# An antibody Fv against a Mycobacteriales DUF3107 protein

## The starting design and how it sat

The starting design was an antibody Fv set against a DUF3107 domain-containing protein from Mycobacteriales. All structures and binding effects described here were predicted by computation, and none was measured. Residues are numbered sequentially along each chain, without an antibody numbering scheme. Binder residues are marked VH or VL, and unmarked residues belong to the target.

Target sequence: MEIKIGFTDNPRELVINAKGKKEEITNKINDALSKPTDTSAVLSIDDAKGHTHLIRRAAIAYVEIGTESARPVGFA

Starting design: VH: EVQLVESGGGLVQPGGSLRLSCAASGFTFSSYLMSWVRQAPGKGLEWVSVILSSGRTYYADSVKGRFTISRHNSKNTLYLQMNSLRAEDTAVYYCARDDAGLDVWGQGTTVTVSS VL: DIVMTQSPSFLSASVGDRVTITCRASQGIELYLAWYQQKPGKAPKLLIYAADDLDSGVPSRFSGSGSGTEFTLTISSLQPEDFATYYCQQDYNIASLTFGQGTKLEIK

Backbone model:
């Protein structure tokens, strides 16, 4: 499941191919975003390559939750 | 409760057509990738087709050009139009929700292609 | 297409046994692997997604491991209700999802 994270002070988006189900990932993101005053809060997202992304809540401007996979679509 | 219910299976002659339907309930249908998977008698599982939430479609080589997957999001319904049916298309056809794997399945509808 | 090969195709075991089924992909698929259980006359049921995550309601005696090209489903203590056919499936290439040939687990 592809997600894009926009930052308050960085024009470059972070694109993560998140490991797991849509509802599970969406709930984790919603929980993190519901705590705007907790400057020490961290959003943790595991990706499909086995890496963990730790994102400070204070740095997040927006999250886009994709409806399409960023997975490879066959080889030409 | 999340449910998928297939219908439209039956007996058809080679070269004939059938349209399968899959009624979805208990989740936001428009937000999910949906697949058709079939199983010939006594055989394993074979993926047939997927439709993305965007409406983009992909097909197994064995059905490409003959089968068309589609969705009607306001009716919570997935379709499989099967044309130019062959004996080897005889199977139970399942619709399935794709979310990090095929996490919800219908009970299947049987298609038999025989003279 | 990405070919998924399961081993063994048939397995005979007793209640209480530890059972291991392997699945090998013809190319790297990262963690995009799922395991399914199917009983006769029933639809398949998702057990494991993303190589090692248990689906909701799946007993903890089931576990998955692996990444890349080699994956394992383990049942730590076989129960009577676990006699079924098991399939692995890659969802790395959404344009061509493929299943393993299946492993039939029978009572000894």
């Amino acid at each position: 499941m592809e997600i894009k994270i926009g930052f308050t002070d960085n024009p470059r988006e972070l694109v993560i191919n998140a490991k797991g189900k849509k509802e599970e990932i969406t709930n984790k993101i919603n929980d993190a975003l519901s705590k705007p005053t907790d400057t020490s809060a961290v959003l943790s997202i595991d990706d499909a390559k086995g890496h963990t992304h730790l994102i400070r809540r204070a740095a997040i401007a927006y999250v886009e939750i994709g409806t399409e996979s960023a997975r490879p679509v066959g080889f030409a | 409760e999340v449910q998928l219910v297939e219908s439209g299976g039956g007996l058809v002659q080679p070269g004939g057509s059938l349209r399968l339907s899959c009624a979805a309930s208990g989740f936001t249908f428009s937000s999910y990738l949906m697949s058709w998977v079939r199983q010939a008698p006594g055989k394993g599982l074979e993926w047939v087709s997927v439709i993305l939430s965007s409406g983009r479609t992909y097909y197994a080589d064995s059905v490409k050009g003959r089968f068309t997957i589609s969705r009607h999001n306001s009716k919570n319904t997935l379709y499989l139009q099967m044309n130019s049916l062959r004996a080897e298309d005889t199977a139970v056809y399942y619709c399935a929700r794709d979310d990090a794997g095929l996490d919800v399945w219908g009970q299947g509808t049987t298609v038999t292609v025989s003279s | 297409d990405i070919v998924m090969t399961q081993s063994p195709s048939f397995l005979s075991a007793s209640v209480g046994d530890r059972v291991t089924i392997t699945c090998r992909a013809s190319q790297g698929i990262e963690l995009y692997l799922a395991w399914y259980q199917q009983k006769p006359g029933k639809a398949p049921k998702l057990l494991i997604y993303a190589a090692d995550d248990l689906d909701s309601g799946v007993p903890s005696r089931f576990s998955g491991s692996g990444s890349g090209t080699e994956f394992t489903l383990t049942i730590s203590s076989l129960q009577p209700e676990d006699f079924a056919t098991y399939y692995c499936q890659q969802d790395y290439n959404i344009a061509s999802l493929t299943f393993g040939q299946g492993t039939k687990l029978e009572i000894k």

CDR-H3, CDR-L2 and the framework residue VL Tyr49 surrounded the target's Lys19–Gly20–Lys21 loop and the start of the following helix. VL Asp52 and VL Asp53 formed salt bridges with Lys19, while VL Asp55 and VH Asp103 did the same with Lys21. CDR-L1 lay against Asn17, Ala48 and Lys49. Toward the target's C-terminus, CDR-H2 met Thr67, Glu68 and Val73, and CDR-L3 ran along Arg71 to Gly74.

Each candidate carried one or more replacements and was compared with the incumbent, the best design up to that point.

## The light chain and CDR-H3

The first candidate, VL Tyr92Leu, was predicted to bind far worse. The tyrosine had rested against Pro72, and with leucine no reliable complex emerged. Aromatic rings stack well on proline, so the loss of that flat face may have been the cause.

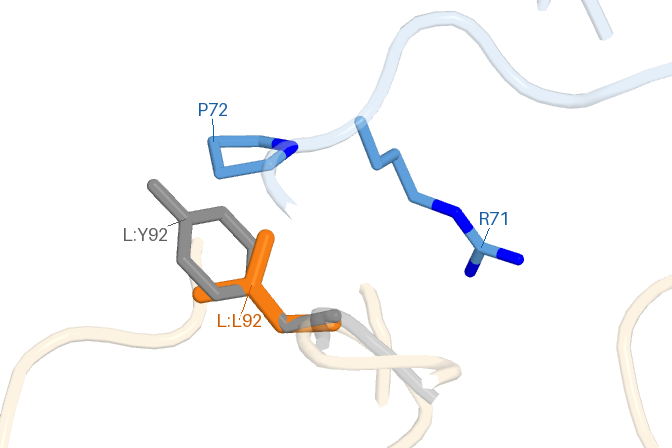
VL Tyr92Leu near Arg71 and Pro72, with the old side chain in gray, the new one in orange and target residues in blue. Only one of the repeated predictions is pictured each time, with dashes for its possible hydrogen bonds; the description keeps to bonds found in a majority of the models.

With VL Tyr49Val, computed binding also fell steeply. The tyrosine had covered Gly20 and Lys21 and hydrogen-bonded to Glu24. The variant could not be placed with confidence, but valine is short and has no hydroxyl, so it probably could do neither job.

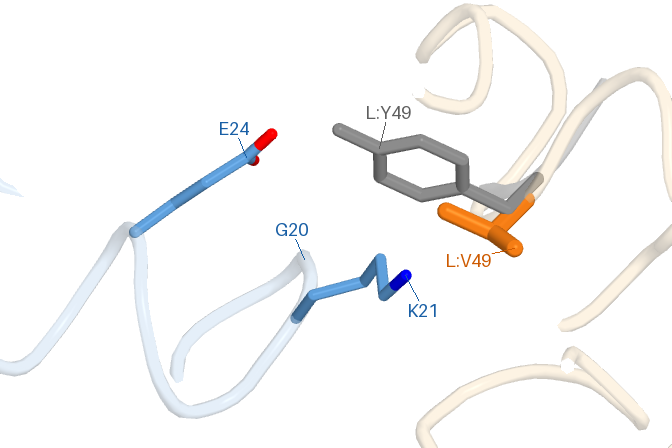
VL Tyr49Val beside Gly20, Lys21 and Glu24.

Combining VH Asp99Val with VL Asn93Asp made the modelled interface deteriorate sharply. VH Asp99 had lain against Lys21 and hydrogen-bonded to the backbone of Lys22, while VL Asn93 had bonded to the backbone of Gly74. Valine's side chain cannot form hydrogen bonds, and aspartate lacks asparagine's donor group. Either loss could have mattered, and the binding mode was too uncertain to say more.

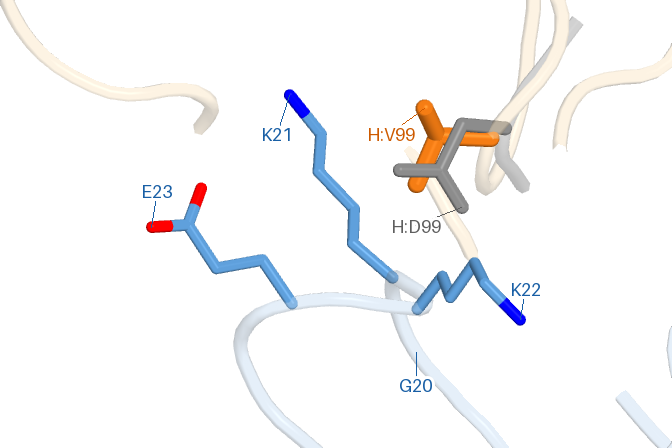
VH Asp99Val, overlaid on the incumbent's pose, near Lys21 and Lys22.

A candidate carrying VH Leu33His, VL Glu30Gly, VL Leu31Asp and VL Tyr32Phe was predicted to bind much worse. VH Leu33 had only grazed Arg71, but the CDR-L1 residues had been well engaged. VL Glu30 had touched Lys49, VL Leu31 had packed against Lys19 and Ala48, and VL Tyr32 had contacted Ala48 and Arg71 while hydrogen-bonding to Asn17. No dependable pose was found, and the damage could not be assigned to any one replacement.

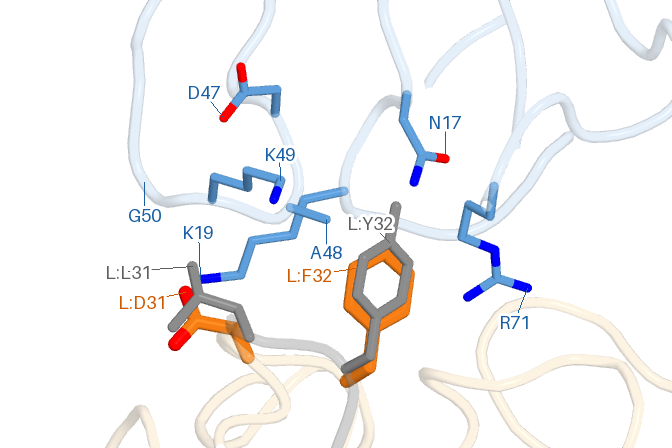
VL Leu31Asp and VL Tyr32Phe among Asn17, Lys19, Ala48 and Arg71.

## CDR-H2 and the loop around Glu68

The modelled interface improved with VH Ser53Tyr, VH Ser54Tyr, VH Asp98Thr and VL Tyr32Asn, and this candidate became the incumbent. The serines had hydrogen-bonded to the Thr67 backbone and to Glu68, whereas the new tyrosines packed against Gly66 and Glu68. VH position 98 had no lasting target contact before or after.

VL Asn32 merely brushed Ala48, giving up the tyrosine's contacts with Asn17 and Arg71. The salt bridge from VL Asp91 to Arg71 and the bond from VL Asn93 to Gly74 also disappeared. Broader packing by CDR-H2 may have outweighed these losses, although no replacement was isolated.

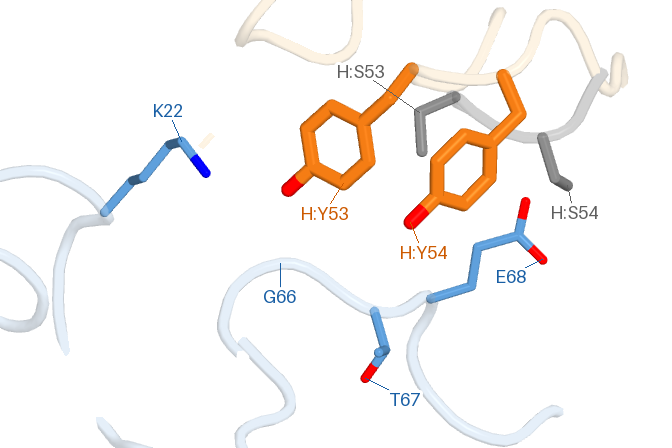
VH Ser53Tyr and VH Ser54Tyr beside Gly66, Thr67 and Glu68.

Computed binding went up again with VH Leu33Asp and VH Leu52Tyr, and both were carried forward. VH position 33 had no steady target contact in either form, and VH Tyr52 lost the contact that leucine had made with Glu68. The contacts did not explain the gain.

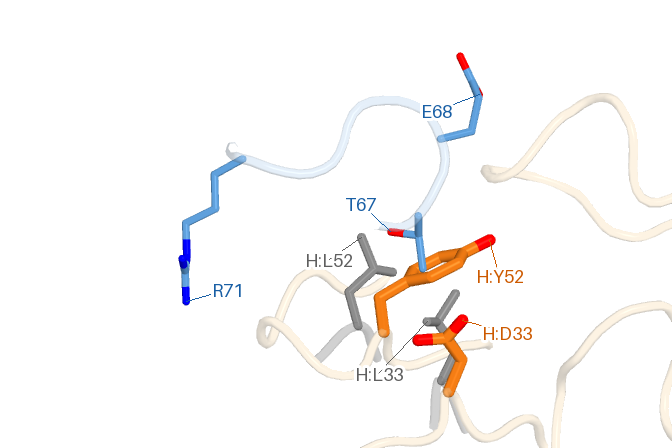
VH Leu52Tyr and VH Leu33Asp, shown with Thr67, Glu68 and Arg71.

## Around Lys19, Gly20 and Lys21

For VH Asp99Glu, VH Asp103Glu, VL Asn32Thr and VL Ala50Trp together, computed binding dropped a long way. VH Asp99 had engaged Lys21 and Lys22, VH Asp103 had paired with Lys21, VL Ala50 had sat against Lys19, and VL Asn32 had only skimmed Ala48. The glutamates kept the charge but added length, and tryptophan added considerable bulk. Crowding was a plausible cause, though there was no trustworthy structure to confirm it.

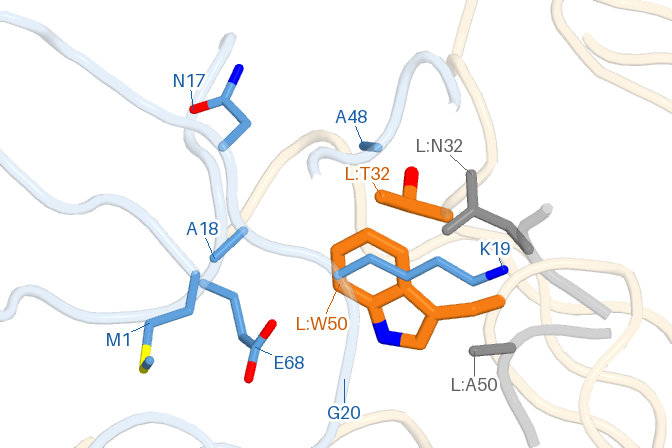
VL Ala50Trp and VL Asn32Thr near Asn17, Lys19, Gly20 and Ala48.

The pair VH Asp33Tyr and VH Ala100Asp was predicted to bind far worse. VH Asp33 had no steady target contact, while VH Ala100 had fitted against Gly20 and Lys21. The variant found no convincing pose. An aspartate might seem to suit a nearby lysine, but it may have been too large or too polar for a spot so close to the target's backbone. The tyrosine could also have contributed.

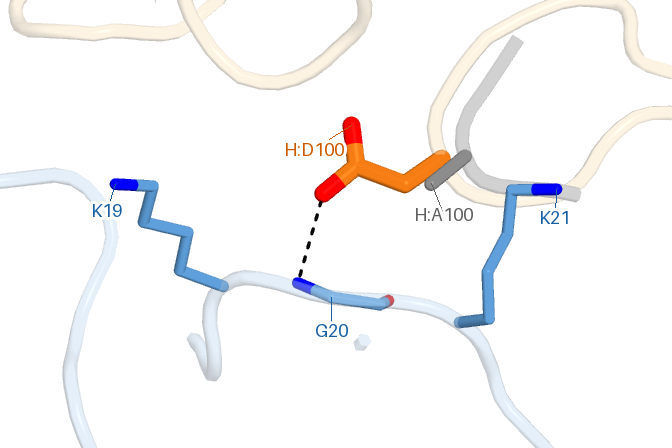
VH Ala100Asp beside Lys19, Gly20 and Lys21.

Next came VL Glu30Arg, VL Asn32Ser, VL Tyr49Thr and VL Asp52Pro, with which the modelled interface deteriorated severely. The complex was left unresolved, but the chemistry suggested several causes. Arginine put a positive charge where glutamate had touched Lys49, threonine removed the ring over Gly20 and Lys21, and proline could not keep the salt bridge to Lys19. VL Asn32 had little contact to lose.

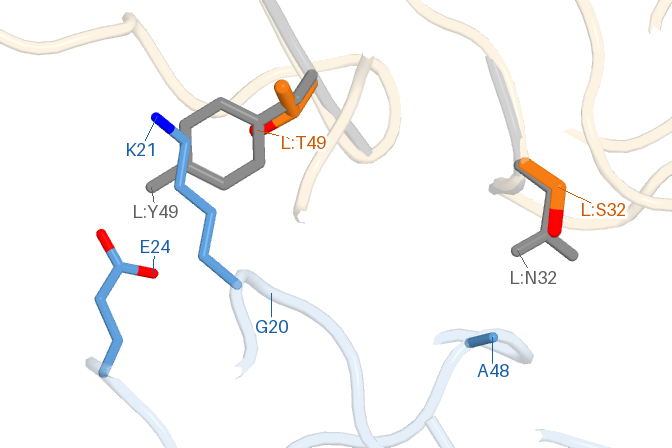
VL Tyr49Thr and VL Asn32Ser, overlaid on the incumbent's pose, with Gly20, Lys21, Glu24 and Ala48.

## CDR-H2 at Gly66 and Glu68

VH Tyr54Val left computed binding essentially unchanged, and the incumbent stayed. By this stage the tyrosine touched Glu68 only lightly, and valine packed against the same residue. The position apparently did not need an aromatic ring.

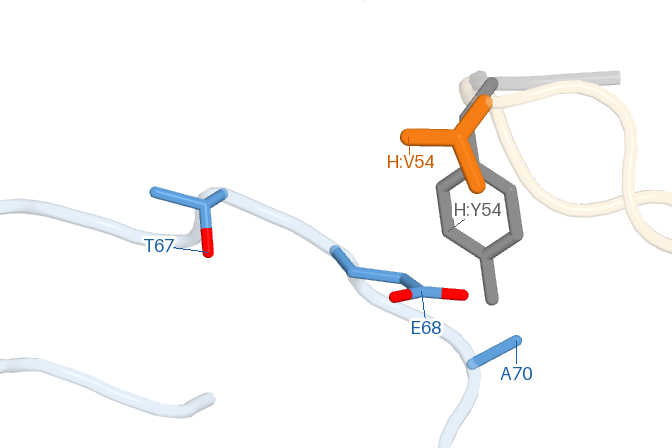
VH Tyr54Val near Thr67, Glu68 and Ala70.

VH Tyr53His was predicted to bind better and became the new incumbent. Tyrosine had been in only glancing contact with Gly66 and Thr67. Histidine packed against Gly66 and hydrogen-bonded to its backbone. Glycine leaves the main chain accessible, and the smaller polar ring probably suited it by combining a backbone bond, such as the original serine had offered, with close packing.

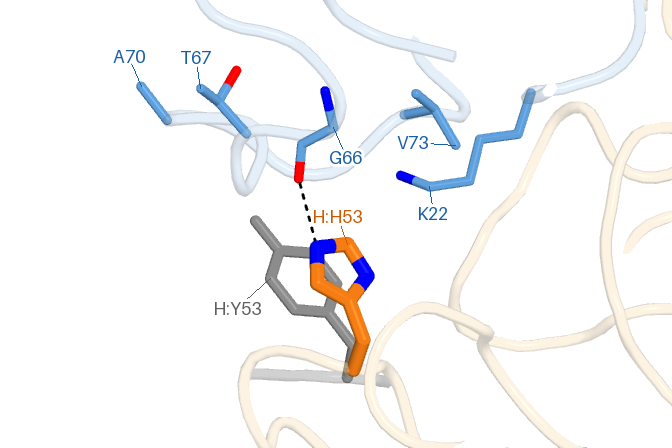
VH Tyr53His beside Gly66 and Thr67.

## The Lys19–Glu24 stretch and the Ala48 loop

Computed binding went down with VL Tyr49Phe and VL Ile94Thr. Phenylalanine still covered Gly20 and Lys21 but lost the contact and hydrogen bond with Glu24. A backbone hydrogen bond from VL Ala50 to Lys19, present in the incumbent, also vanished. VL position 94 made no steady contact either way, so the missing hydroxyl was the likelier cause. The loss was milder than the earlier one with valine, suggesting that both ring and hydroxyl contributed.

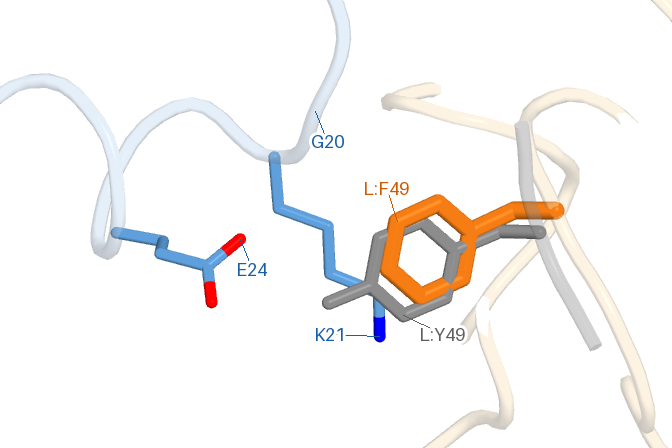
VL Tyr49Phe beside Gly20, Lys21 and Glu24.

VL Leu31Gly alone was predicted to bind far worse. The main-chain hydrogen bond with Ala48 survived, but the packing against Lys19 and Ala48 was gone, as was the bond from VL Ala50 to Lys19. The leucine seemed to act as a hydrophobic bridge between the two target loops, a role that neither glycine nor the earlier aspartate could fill.

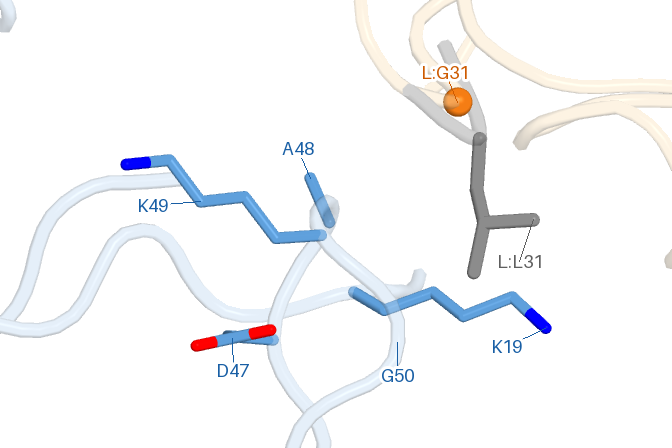
VL Leu31Gly near Lys19, Ala48 and Lys49.

With VH Asp99Gln and VL Asn32Leu, the modelled interface deteriorated greatly. Glutamine kept the hydrogen bond to the Lys22 backbone and packed against Lys21 and Lys22, and leucine made firmer contact with Ala48. VH Ser31 and VH Tyr32 gained bonds to Lys22 and Glu23 respectively, while VH Asp103 lost its packing on Lys21. These contacts did not account for so large a drop. Losing a negative charge near the lysines may have contributed, although the earlier candidate with glutamate here had kept the charge and also fared badly.

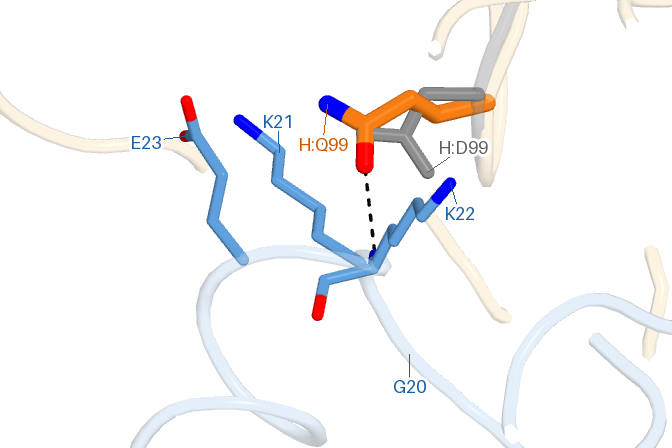
VH Asp99Gln near Lys21, Lys22 and Glu23.

The candidate with VH Tyr32Phe and VH Asp99Tyr showed a large fall in computed binding. VH Tyr32 had leaned on Lys22, and VH Asp99 had bonded to that residue's backbone. No pose could be assigned with confidence. A bulky, neutral ring may have been a poor substitute for the short acid, but the two replacements were not separated.

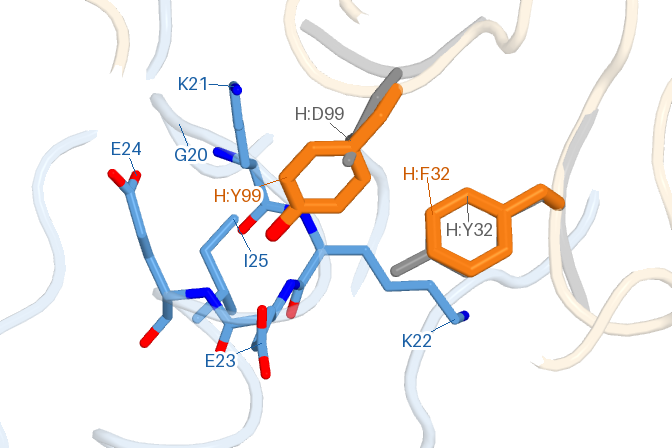
VH Asp99Tyr and VH Tyr32Phe, overlaid on the incumbent's pose, near Lys21, Lys22 and Glu23.

Together, VH Tyr32Phe, VH Tyr54Ser, VL Glu30Tyr and VL Asp53Trp were predicted to bind much worse. VH Phe32 still touched Lys22, VH Ser54 hydrogen-bonded to Glu68, and VH Tyr52 and VL Ile94 gained contact with Glu68. VL Tyr30 stayed against Lys49 but carried no charge. VL Trp53 packed on Lys19 and Gly20 in place of the salt bridge, and VL Ala50 again lost its bond to Lys19. Extra packing seemingly failed to make up for the acids removed beside the lysines.

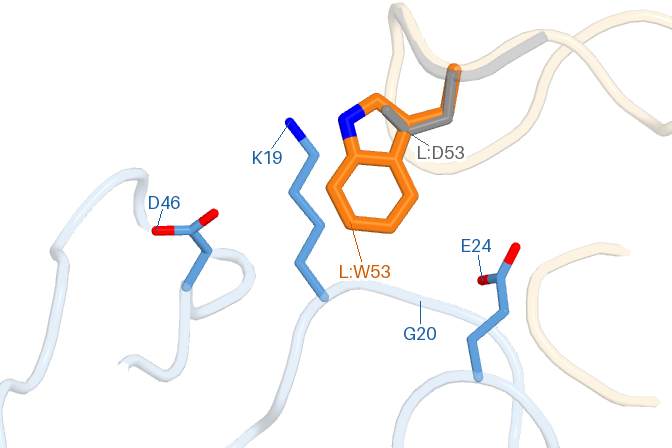
VL Asp53Trp near Lys19, Gly20 and Glu24.

## The final design

The best design was the incumbent established by VH Tyr53His. Relative to the start, it carried VH Leu33Asp, VH Leu52Tyr, VH Ser53His, VH Ser54Tyr, VH Asp98Thr and VL Tyr32Asn.

Final design: VH: EVQLVESGGGLVQPGGSLRLSCAASGFTFSSYDMSWVRQAPGKGLEWVSVIYHYGRTYYADSVKGRFTISRHNSKNTLYLQMNSLRAEDTAVYYCARTDAGLDVWGQGTTVTVSS VL: DIVMTQSPSFLSASVGDRVTITCRASQGIELNLAWYQQKPGKAPKLLIYAADDLDSGVPSRFSGSGSGTEFTLTISSLQPEDFATYYCQQDYNIASLTFGQGTKLEIK

It was predicted to bind far better than the starting design, with a confidently modelled interface. The salt bridges to Lys19 and Lys21 remained, and VH Arg56 now paired with Glu68. CDR-L3 had largely withdrawn, leaving VL Asn93 against Val73.

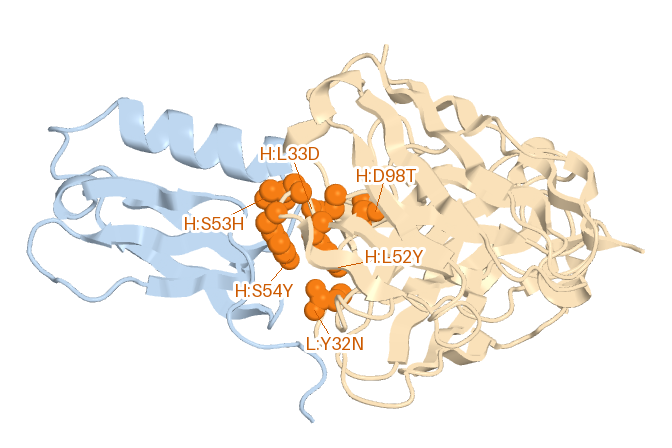
The final complex, with the target in pale blue, the binder in pale orange and the side chains that differ from the start as orange spheres.

## What the target wants from a binder

The predictions favored an acidic, closely fitting surface around Lys19 to Lys22. That meant aspartates at VL 52, VL 53, VL 55, VH 99 and VH 103, with alanines at VL 50 and VH 100 and glutamate at VL 30 beside Lys49. These preferences were inferred from contacts and combined replacements, and VL Asp55 was never varied.

Single replacements gave firmer support for tyrosine at VL 49, spanning Gly20 to Glu24, and for hydrophobic leucine at VL 31, between Lys19 and Ala48. VL Tyr92 mattered in the starting pose, although its Pro72 contact did not persist. At Gly66, the models preferred histidine at VH 53, able both to pack and to bond to the backbone, while VH 54 accepted tyrosine or valine.

The changes to avoid, on these predictions, were shrinking VL Tyr49 or VL Leu31, neutralizing or lengthening the acids that face the lysines, and adding bulk against the Lys19–Lys21 loop.